# Side-chain chemistry at the interface of a nanobody and a HIT domain-containing protein

A surface that mixes exposed charges with small nonpolar patches poses a chemical problem: a binder must cover the patches while compensating the charged groups for the water they lose. The site studied here, on a HIT domain-containing protein from the bacterial candidate phyla, was of this kind, with lysines and glutamates beside proline, leucine and alanine. All structures and binding effects described below were computed, not measured.

Target sequence: MGNARFDDQKAVMQKILESGDCPFCPENLAKYHHGKVLREGNSWILTFNQWPREHAKYHLLLILKEHAVSLAELSQEASNEFFDHMRWAERRFMVRGGLLFMRFGETEYSGASVNHLHAQFIVPDKEAPNFEPVRFKVG

Starting nanobody (VHH): QVQLQESGGGLVQAGGSLRLSCAASGSIISDSPMGWYRQAPGKQREFVAISNDDMTLYAGSVKGRFTISRDNAKNTVYLQMNSLEPEDTAVYYCNVFKGYRDYWGQGTQVTVSA

Modelled complex:
């Protein structure tokens, strides 16, 4: 006999955001993340984006394991590990080129949906029949 | 249905160590997130540590001092607490997240004296 349940990860994450909480903060990330984790380091988790952009061949997320919103909050160790994961992804997926970005600071300026540092690693699917460039807005 | 039993709490001097255990019964928990929370008197329950199949995450205040680990064969999760400080004094609760529901143990008291 069932009771009302969350239907999927997206709905659960929306509820967390509506409550004013952070879906990428440690307890929520561990409870609600369903995608395969590609790498786990001391500071970051590398995973597939579960809602990849149309026309992306690969769309990865690198999520900070602690809550932070500004670049100044990143330790030297976290900064070094960031690029270790990104170089690994470049080699692992034999990337010819892509976009790496991270929204930071106040979300009304950055346009981030989640107020928690996470980077996106996107490789365009240039061989798709109806390919269009993947576009991102700031602000 | 998950039933949780914590053990290992007690009194320890600052700088000391304790190891908490939480045995689960009633369901297999190896694929469920398991964690530890704590509640000091007059404060809200706060997150301490959590582990699932792919990741292990900590509250900033305990990172580097506490280590969560699992023994799936025994259906048990552990919290190794090192370099304890008086501010770590609290009732520690085991948590399992299964079927989009939280299950809690009864708690075990940890007291760290100066």
């Amino acid at each position: 006999m069932g009771n009302a349940r969350f239907d999927d990860q997206k709905a659960v994450m929306q509820k967390i955001l509506e409550s004013g909480d952070c879906p990428f903060c440690p307890e929520n990330l561990a409870k609600y993340h369903h995608g395969k984790v590609l790498r786990e380091g001391n500071s970051w988790i590398l995973t597939f984006n579960q809602w990849p952009r149309e026309h992306a061949k690969y769309h990865l997320l690198l999520i900070l394991k602690e809550h932070a919103v500004s670049l100044a909050e990143l330790s030297q160790e976290a900064s070094n590990e960031f690029f270790d994961h990104m170089r690994w992804a470049e080699r692992r997926f034999m990337v010819r080129g892509g976009l790496l970005f991270m929204r930071f600071g106040e979300t009304e300026y950055s346009g981030a949906s989640v107020n928690h540092l996470h980077a996106q690693f996107i490789v365009p699917d240039k061989e798709a029949p109806n390919f269009e460039p993947v576009r991102f807005k700031v602000g | 249905q998950v039933q949780l039993q914590e053990s290992g709490g007690g009194l320890v001097q600052a700088g000391g160590s304790l190891r908490l255990s939480c045995a689960a019964s009633g369901s297999i928990i190896s694929d469920s997130p398991m964690g530890w929370y704590r509640q000091a008197p007059g404060k809200q329950r706060e997150f301490v540590a959590i582990s699932n199949d792919d990741m292990t995450l900590y509250a900033g205040s305990v990172k580097g001092r506490f280590t969560i680990s699992r023994d799936n064969a025994k259906n048990t999760v552990y919290l190794q607490m090192n370099s304890l400080e008086p501010e770590d004094t609290a009732v520690y609760y085991c948590n399992v997240f299964k079927g989009y529901r939280d299950y809690w143990g009864q708690g075990t008291q940890v007291t760290v004296s100066a």

Numbering is sequential along each chain and follows no antibody scheme. Initially, the binder's three complementarity-determining regions (CDRs) and framework met a helical stretch of the target, Pro26 to Tyr32, while CDR2 also reached target Val37, Glu40 and Lys65. Each trial modified the parent sequence, meaning the best design up to that point.

## 1. D54I/Y58V/G99N/D102G

The predicted effect of D54I/Y58V/G99N/D102G was to weaken binding greatly. Binder Asp54 had rested against target Val37, and binder Asp102 had formed a salt bridge with target Lys31; the other two positions made little or no contact. The variant could not be placed reliably, and no single change could be blamed.

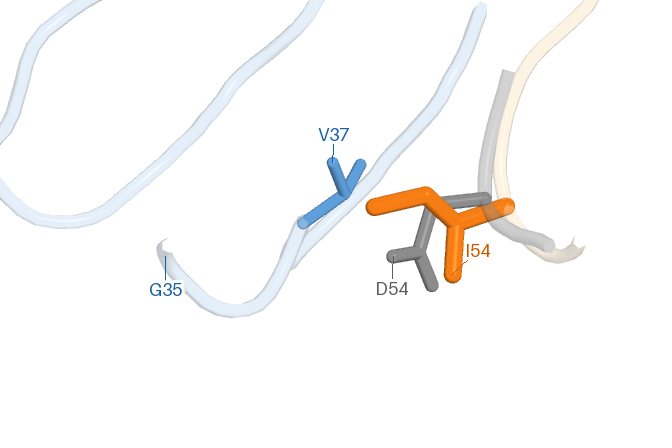
D54I overlaid on the parent pose near target Gly35 and Val37, with the old side chain gray, the new one orange and target residues blue. The close-ups each come from a single predicted structure, whose polar contacts are dashed; the text follows the consensus of the predictions, so the two can differ.

## 2. D102N

D102N seemed to enhance predicted affinity and was carried forward. In CDR3, the salt bridge to target Lys31 became a hydrogen bond, and binder Asn95 gained its own hydrogen bond to that lysine. Neutral amides may have satisfied the lysine at a lower desolvation cost than a carboxylate.

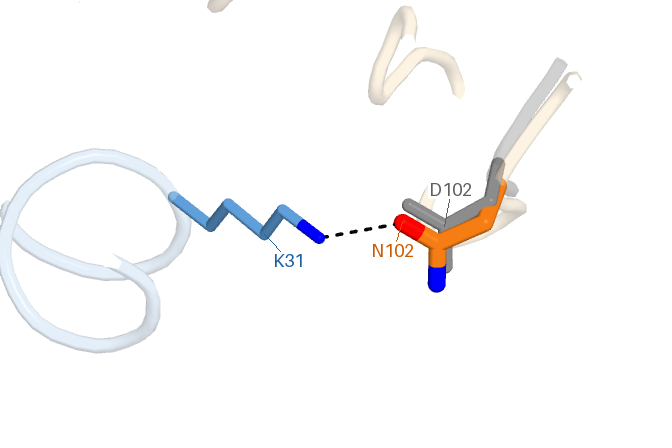
D102N beside target Lys31.

## 3. D54Q

With D54Q, the modelled association improved, and the change entered the parent sequence. Binder Asp54 in CDR2 had merely lain against target Val37, whereas glutamine hydrogen-bonded to the backbone of target Gly35 and Val37 and contacted Lys36 as well. Its greater reach and ability to donate hydrogen bonds probably suited this loop.

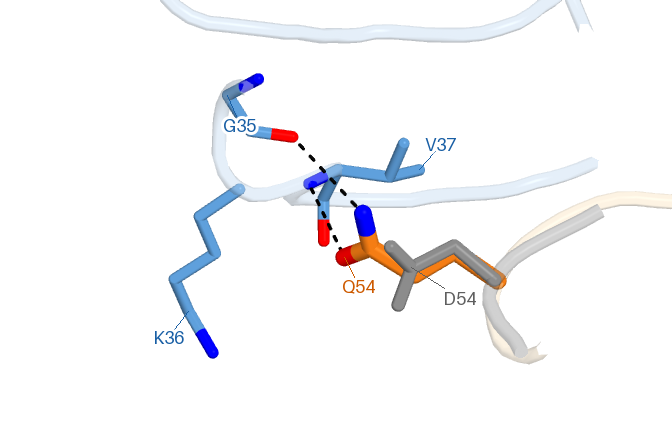
D54Q beside target Gly35, Lys36 and Val37.

## 4. I28S

I28S yielded a binder predicted to be equivalent to the parent sequence, which was retained. Neither side chain at this CDR1 position made lasting contact with the target.

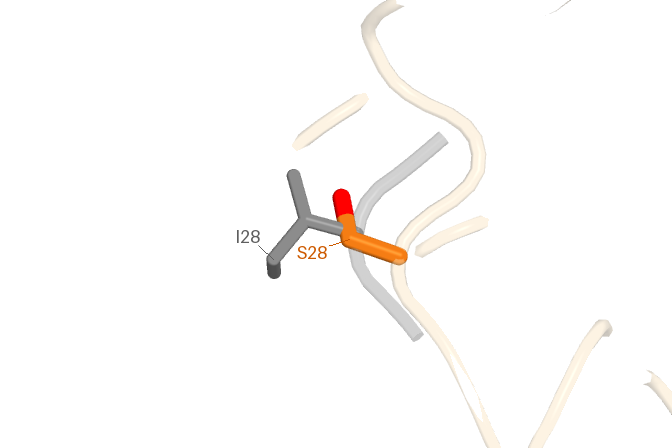
I28S, with no target residue near enough to draw.

## 5. P33A/I50L/N95I/F97Y

P33A/I50L/N95I/F97Y was predicted to weaken binding severely. All four original residues had contacted target Lys31, with binder Pro33 and Ile50 also covering target Ala30, and binder Phe97 meeting target Tyr32. No dependable pose emerged, perhaps because so much of the lysine's environment changed at once.

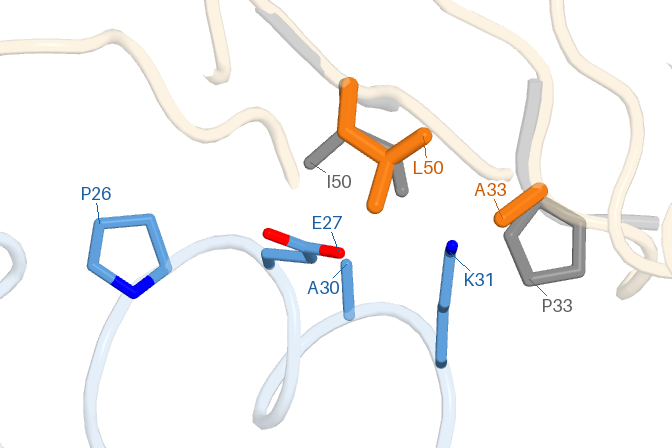
I50L and P33A overlaid on the parent pose near target Pro26, Glu27, Ala30 and Lys31.

## 6. R101K

R101K seemed to leave computed affinity intact and was not adopted. It preserved the positive charge at a CDR3 position where neither residue engaged the target consistently.

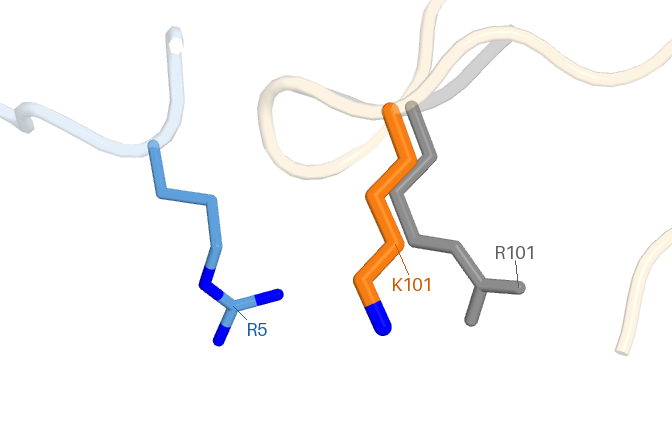
R101K near target Arg5.

## 7. N102H

With N102H, the predicted association deteriorated, so asparagine stayed. Histidine leaned on target Lys31 without the former hydrogen bond. Binder Tyr37 also lost its hydrogen bond to that lysine, binder Thr56 its backbone bond to target Lys65, and binder Met55 its contact with target His33. The bulkier ring may have shifted the wider interface.

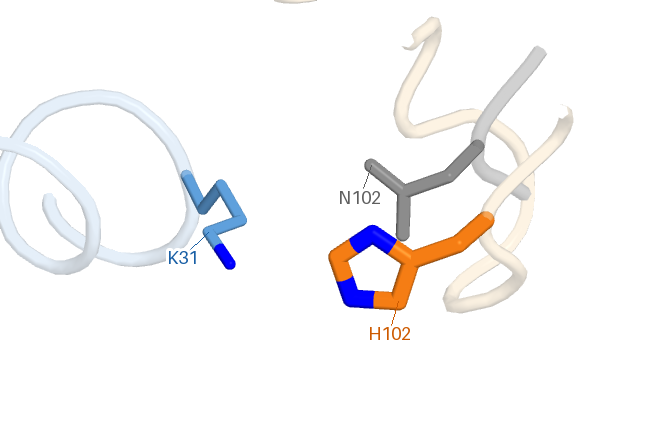
N102H beside target Lys31.

## 8. T56G/Y58V/N95I/Y100F

T56G/Y58V/N95I/Y100F yielded a much looser binder in the prediction, with no reliable pose. It removed the groups through which binder Asn95 and Tyr100 had hydrogen-bonded to target Lys31 and His34, respectively. Glycine may also have loosened the binder backbone that bonded to target Glu40 and Lys65, but these effects could not be separated.

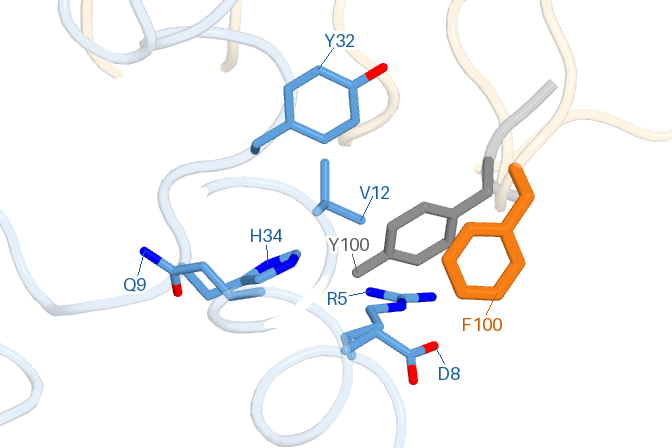
Y100F overlaid on the parent pose near target residues including Val12, Tyr32 and His34.

## 9. Y100K

Y100K left predicted binding about as it was, and the parent sequence stood. Binder Tyr100 had contacted target Val12 and Tyr32 and hydrogen-bonded to His34; lysine instead formed a salt bridge with target Asp8. Either the exchange was even or this CDR3 position contributed little.

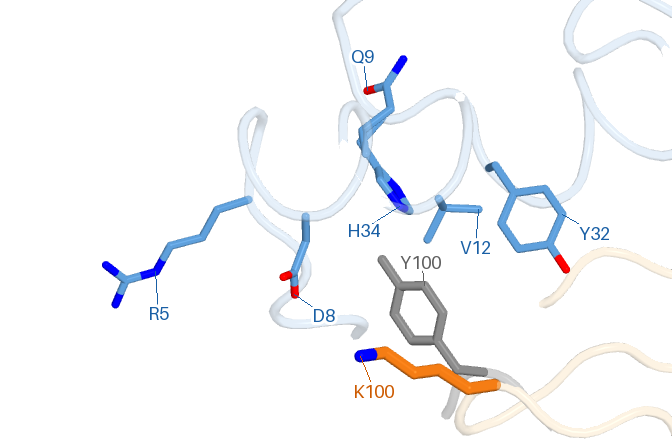
Y100K among target residues including Asp8, Val12, Tyr32 and His34.

## 10. P33A/M34A/N52T/T56R

P33A/M34A/N52T/T56R seemed to enhance modelled affinity, and all four changes were kept. Binder Arg56 preserved the backbone hydrogen bonds to target Glu40 and Lys65 and added a salt bridge with Glu40. Binder Thr52 rested on target Ala30, whose backbone asparagine had hydrogen-bonded. In CDR1, Ala33 covered target Ala30 and Lys31 as proline had, and position 34 still made no lasting contact.

Elsewhere, binder Met55 gained contact with target Val37, and binder Tyr100 lost its bond to target His34. The new charge pair was a plausible source of the gain, although it was not tested alone.

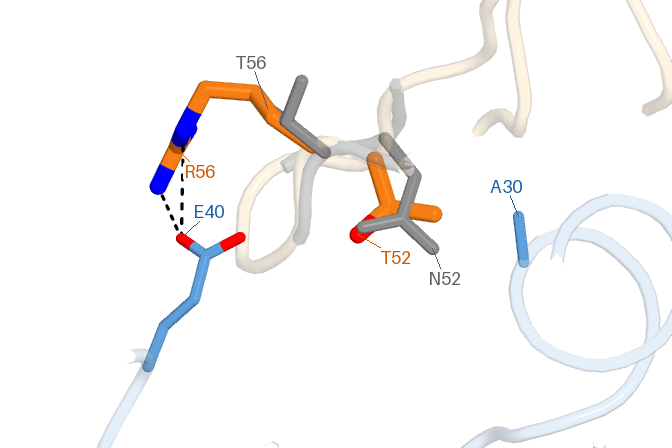
T56R and N52T with target Glu40 and Ala30.

## 11. Q54K/M55I/N95F/F97L

With Q54K/M55I/N95F/F97L, the computed association deteriorated sharply, leaving no trustworthy pose. The binder lost the Gln54 amide that bonded to the target loop, the flexible Met55 chain lying against target Leu29, His33, Val37 and Ile45, and the Phe97 ring on target Lys31 and Tyr32. Any of these losses, or the added bulk at binder position 95, could have contributed.

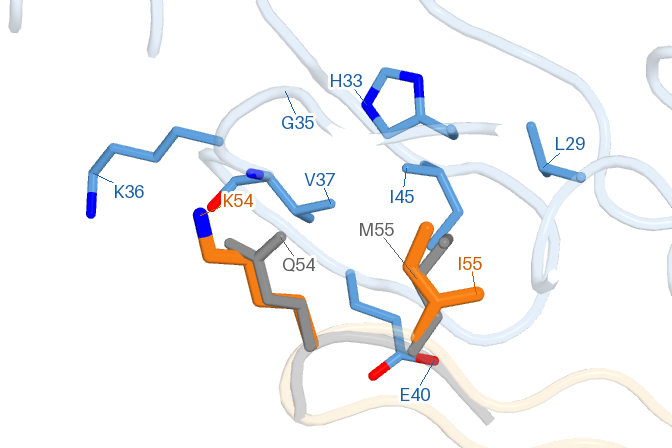
M55I and Q54K overlaid on the parent pose near target residues including Leu29, His33, Gly35, Val37 and Ile45.

## 12. A33P/T52N/M55V/N102D

A33P/T52N/M55V/N102D yielded a binder predicted to be looser and was set aside. The three reversions restored their original contacts with target Ala30 and Lys31. Binder Val55 touched target Val37, Glu40 and Ile45 but, being shorter than methionine, missed Leu29 and His33. Binder Arg56 lost its salt bridge and its backbone bond to target Lys65. Poorer seating of CDR2 may have outweighed packing gains elsewhere, as may the return of Asp102 to the binder.

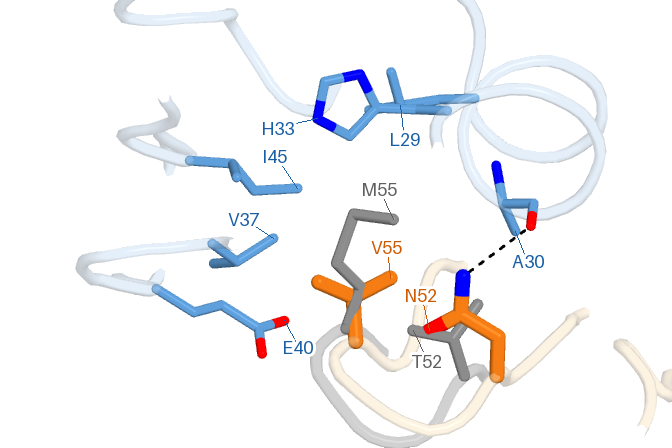
M55V and T52N with target Leu29, Ala30, His33, Val37, Glu40 and Ile45.

## 13. L57F

L57F left modelled binding essentially unchanged and was not kept. In CDR2, phenylalanine retained leucine's contacts with target Pro26, Leu29, Ala30 and Lys65 and added Ile45, while binder Asn102 lost its hydrogen bond to target Lys31. Gain and loss may have cancelled.

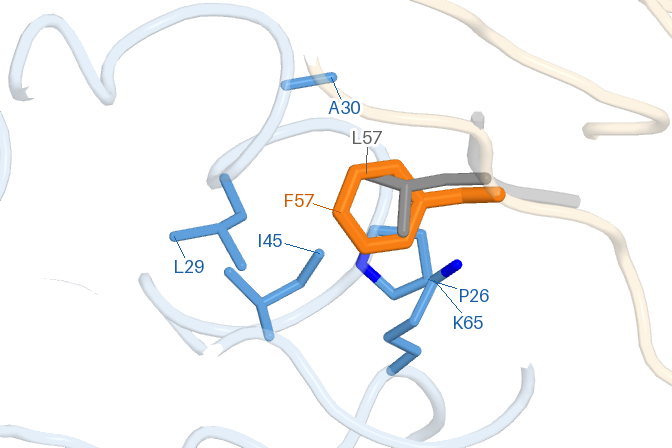
L57F among target Pro26, Leu29, Ala30, Ile45 and Lys65.

## 14. Y100N

Y100N seemed to leave predicted affinity intact, and tyrosine was retained. The ring had lain against target Tyr32, which asparagine only grazed. Together with Y100K, this suggested that the ring was dispensable.

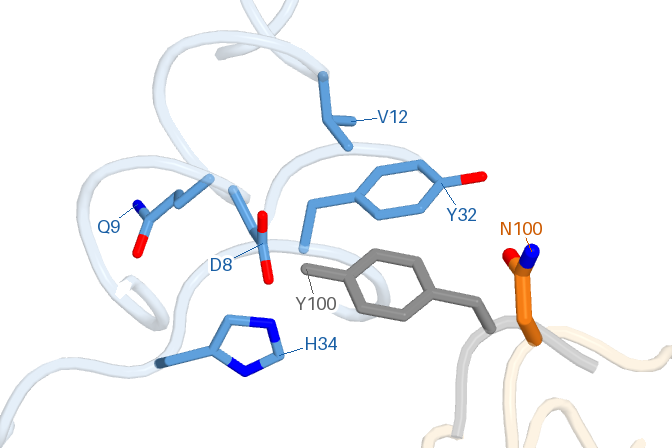
Y100N near target Asp8, Gln9, Val12, Tyr32 and His34.

## 15. I50V/T52S/N95F/Y100S

With I50V/T52S/N95F/Y100S, the modelled association deteriorated greatly. Binder Val50 kept contact with target Ala30 but lost Lys31. Binder Ser52 and Phe95 scarcely reached target Ala30 and Lys31, respectively, and binder Ser100 made no lasting contact. Thinner packing over the helix was a likely cause, though no change was isolated.

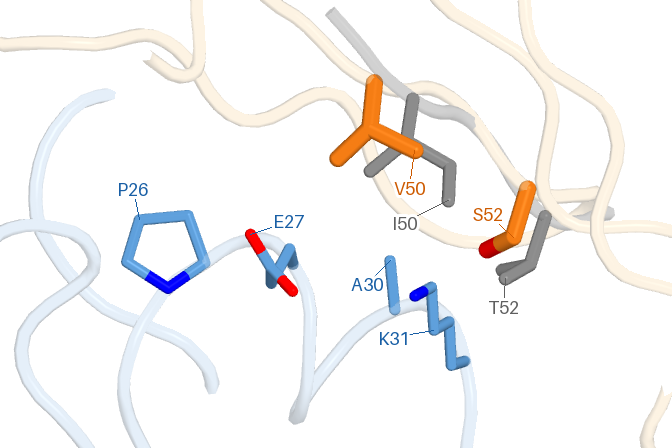
I50V and T52S with target Pro26, Glu27, Ala30 and Lys31.

## 16. I50P

I50P yielded a binder expected to be far looser, with no credible pose. Isoleucine had covered target Ala30 and Lys31. Proline is shorter, lacks a backbone NH and fits β-strands poorly, so it may have disturbed both this packing and the shape of CDR2.

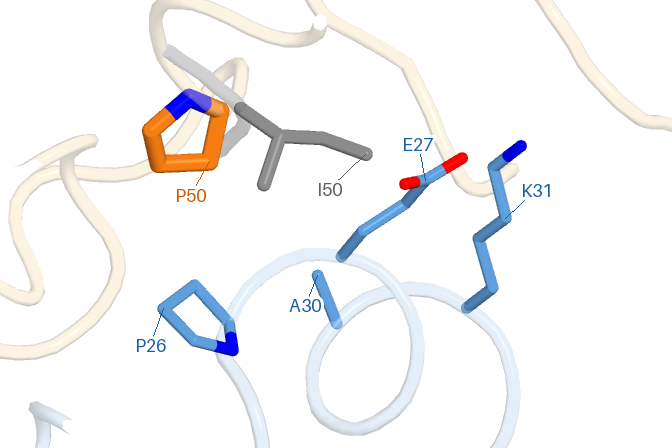
I50P overlaid on the parent pose near target Pro26, Glu27, Ala30 and Lys31.

## 17. I50L/R56L/L57A/Y100T

The computed effect of I50L/R56L/L57A/Y100T was to weaken binding drastically. The changes removed the charge that paired with target Glu40, truncated binder Leu57 where it had met target Pro26, Leu29, Ala30 and Lys65, and reshaped binder positions 50 and 100. Without a reliable pose, their separate roles remained unresolved.

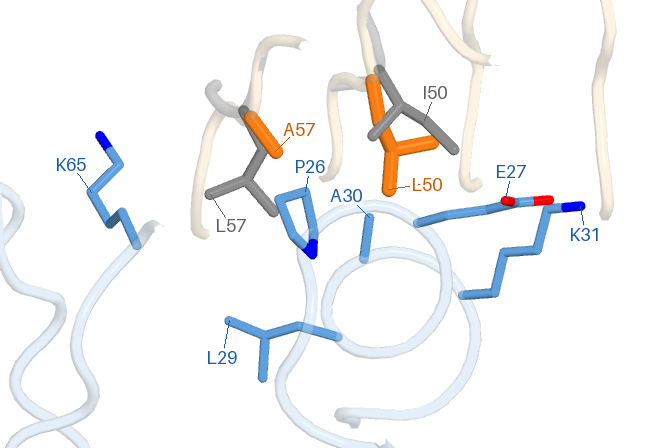
L57A and I50L overlaid on the parent pose near target Pro26, Glu27, Leu29, Ala30, Lys31 and Lys65.

## The resulting design and the preferences of the site

The best design came from trial 10. It carried P33A/M34A/N52T/D54Q/T56R/D102N, had a confidently modelled interface and was predicted to bind far better than the starting nanobody.

Final sequence: QVQLQESGGGLVQAGGSLRLSCAASGSIISDSAAGWYRQAPGKQREFVAISTDQMRLYAGSVKGRFTISRDNAKNTVYLQMNSLEPEDTAVYYCNVFKGYRNYWGQGTQVTVSA

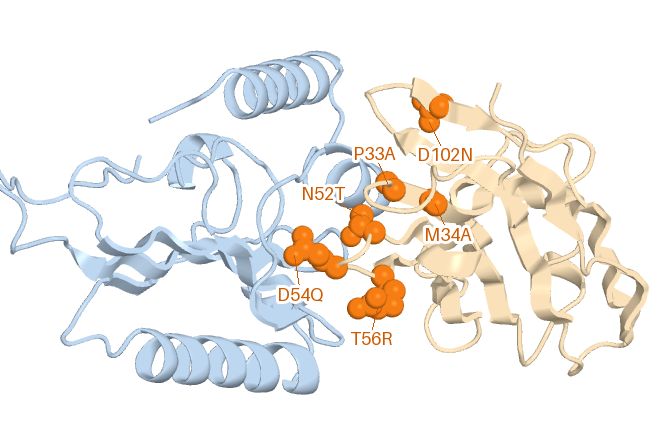
The final complex, with the target pale blue, the binder pale orange and side chains that differ from the start as orange spheres.

The predictions favored nonpolar cover for the target helix, supplied by binder Ala33, Phe47, Ile50, Leu57 and Phe97, with phenylalanine also tolerated at position 57. Target Lys31 was best served by neutral hydrogen-bonding partners, binder Tyr37 and Asn102. In CDR2, the predictions favored glutamine at 54 for the target's loop backbone and, on evidence from combined changes only, methionine at 55 and arginine at 56, the latter opposite target Glu40. Framework Lys63 supplied another salt bridge, to target Glu66. Binder positions 28, 100 and 101 tolerated the single changes tried.

The predictions argued against aspartate or histidine at binder position 102 and proline at 50. Other replacements of binder Ile50, and hydrophobic residues at 95, appeared only in combinations that fared far worse, so they are best avoided, although their individual costs remained unknown.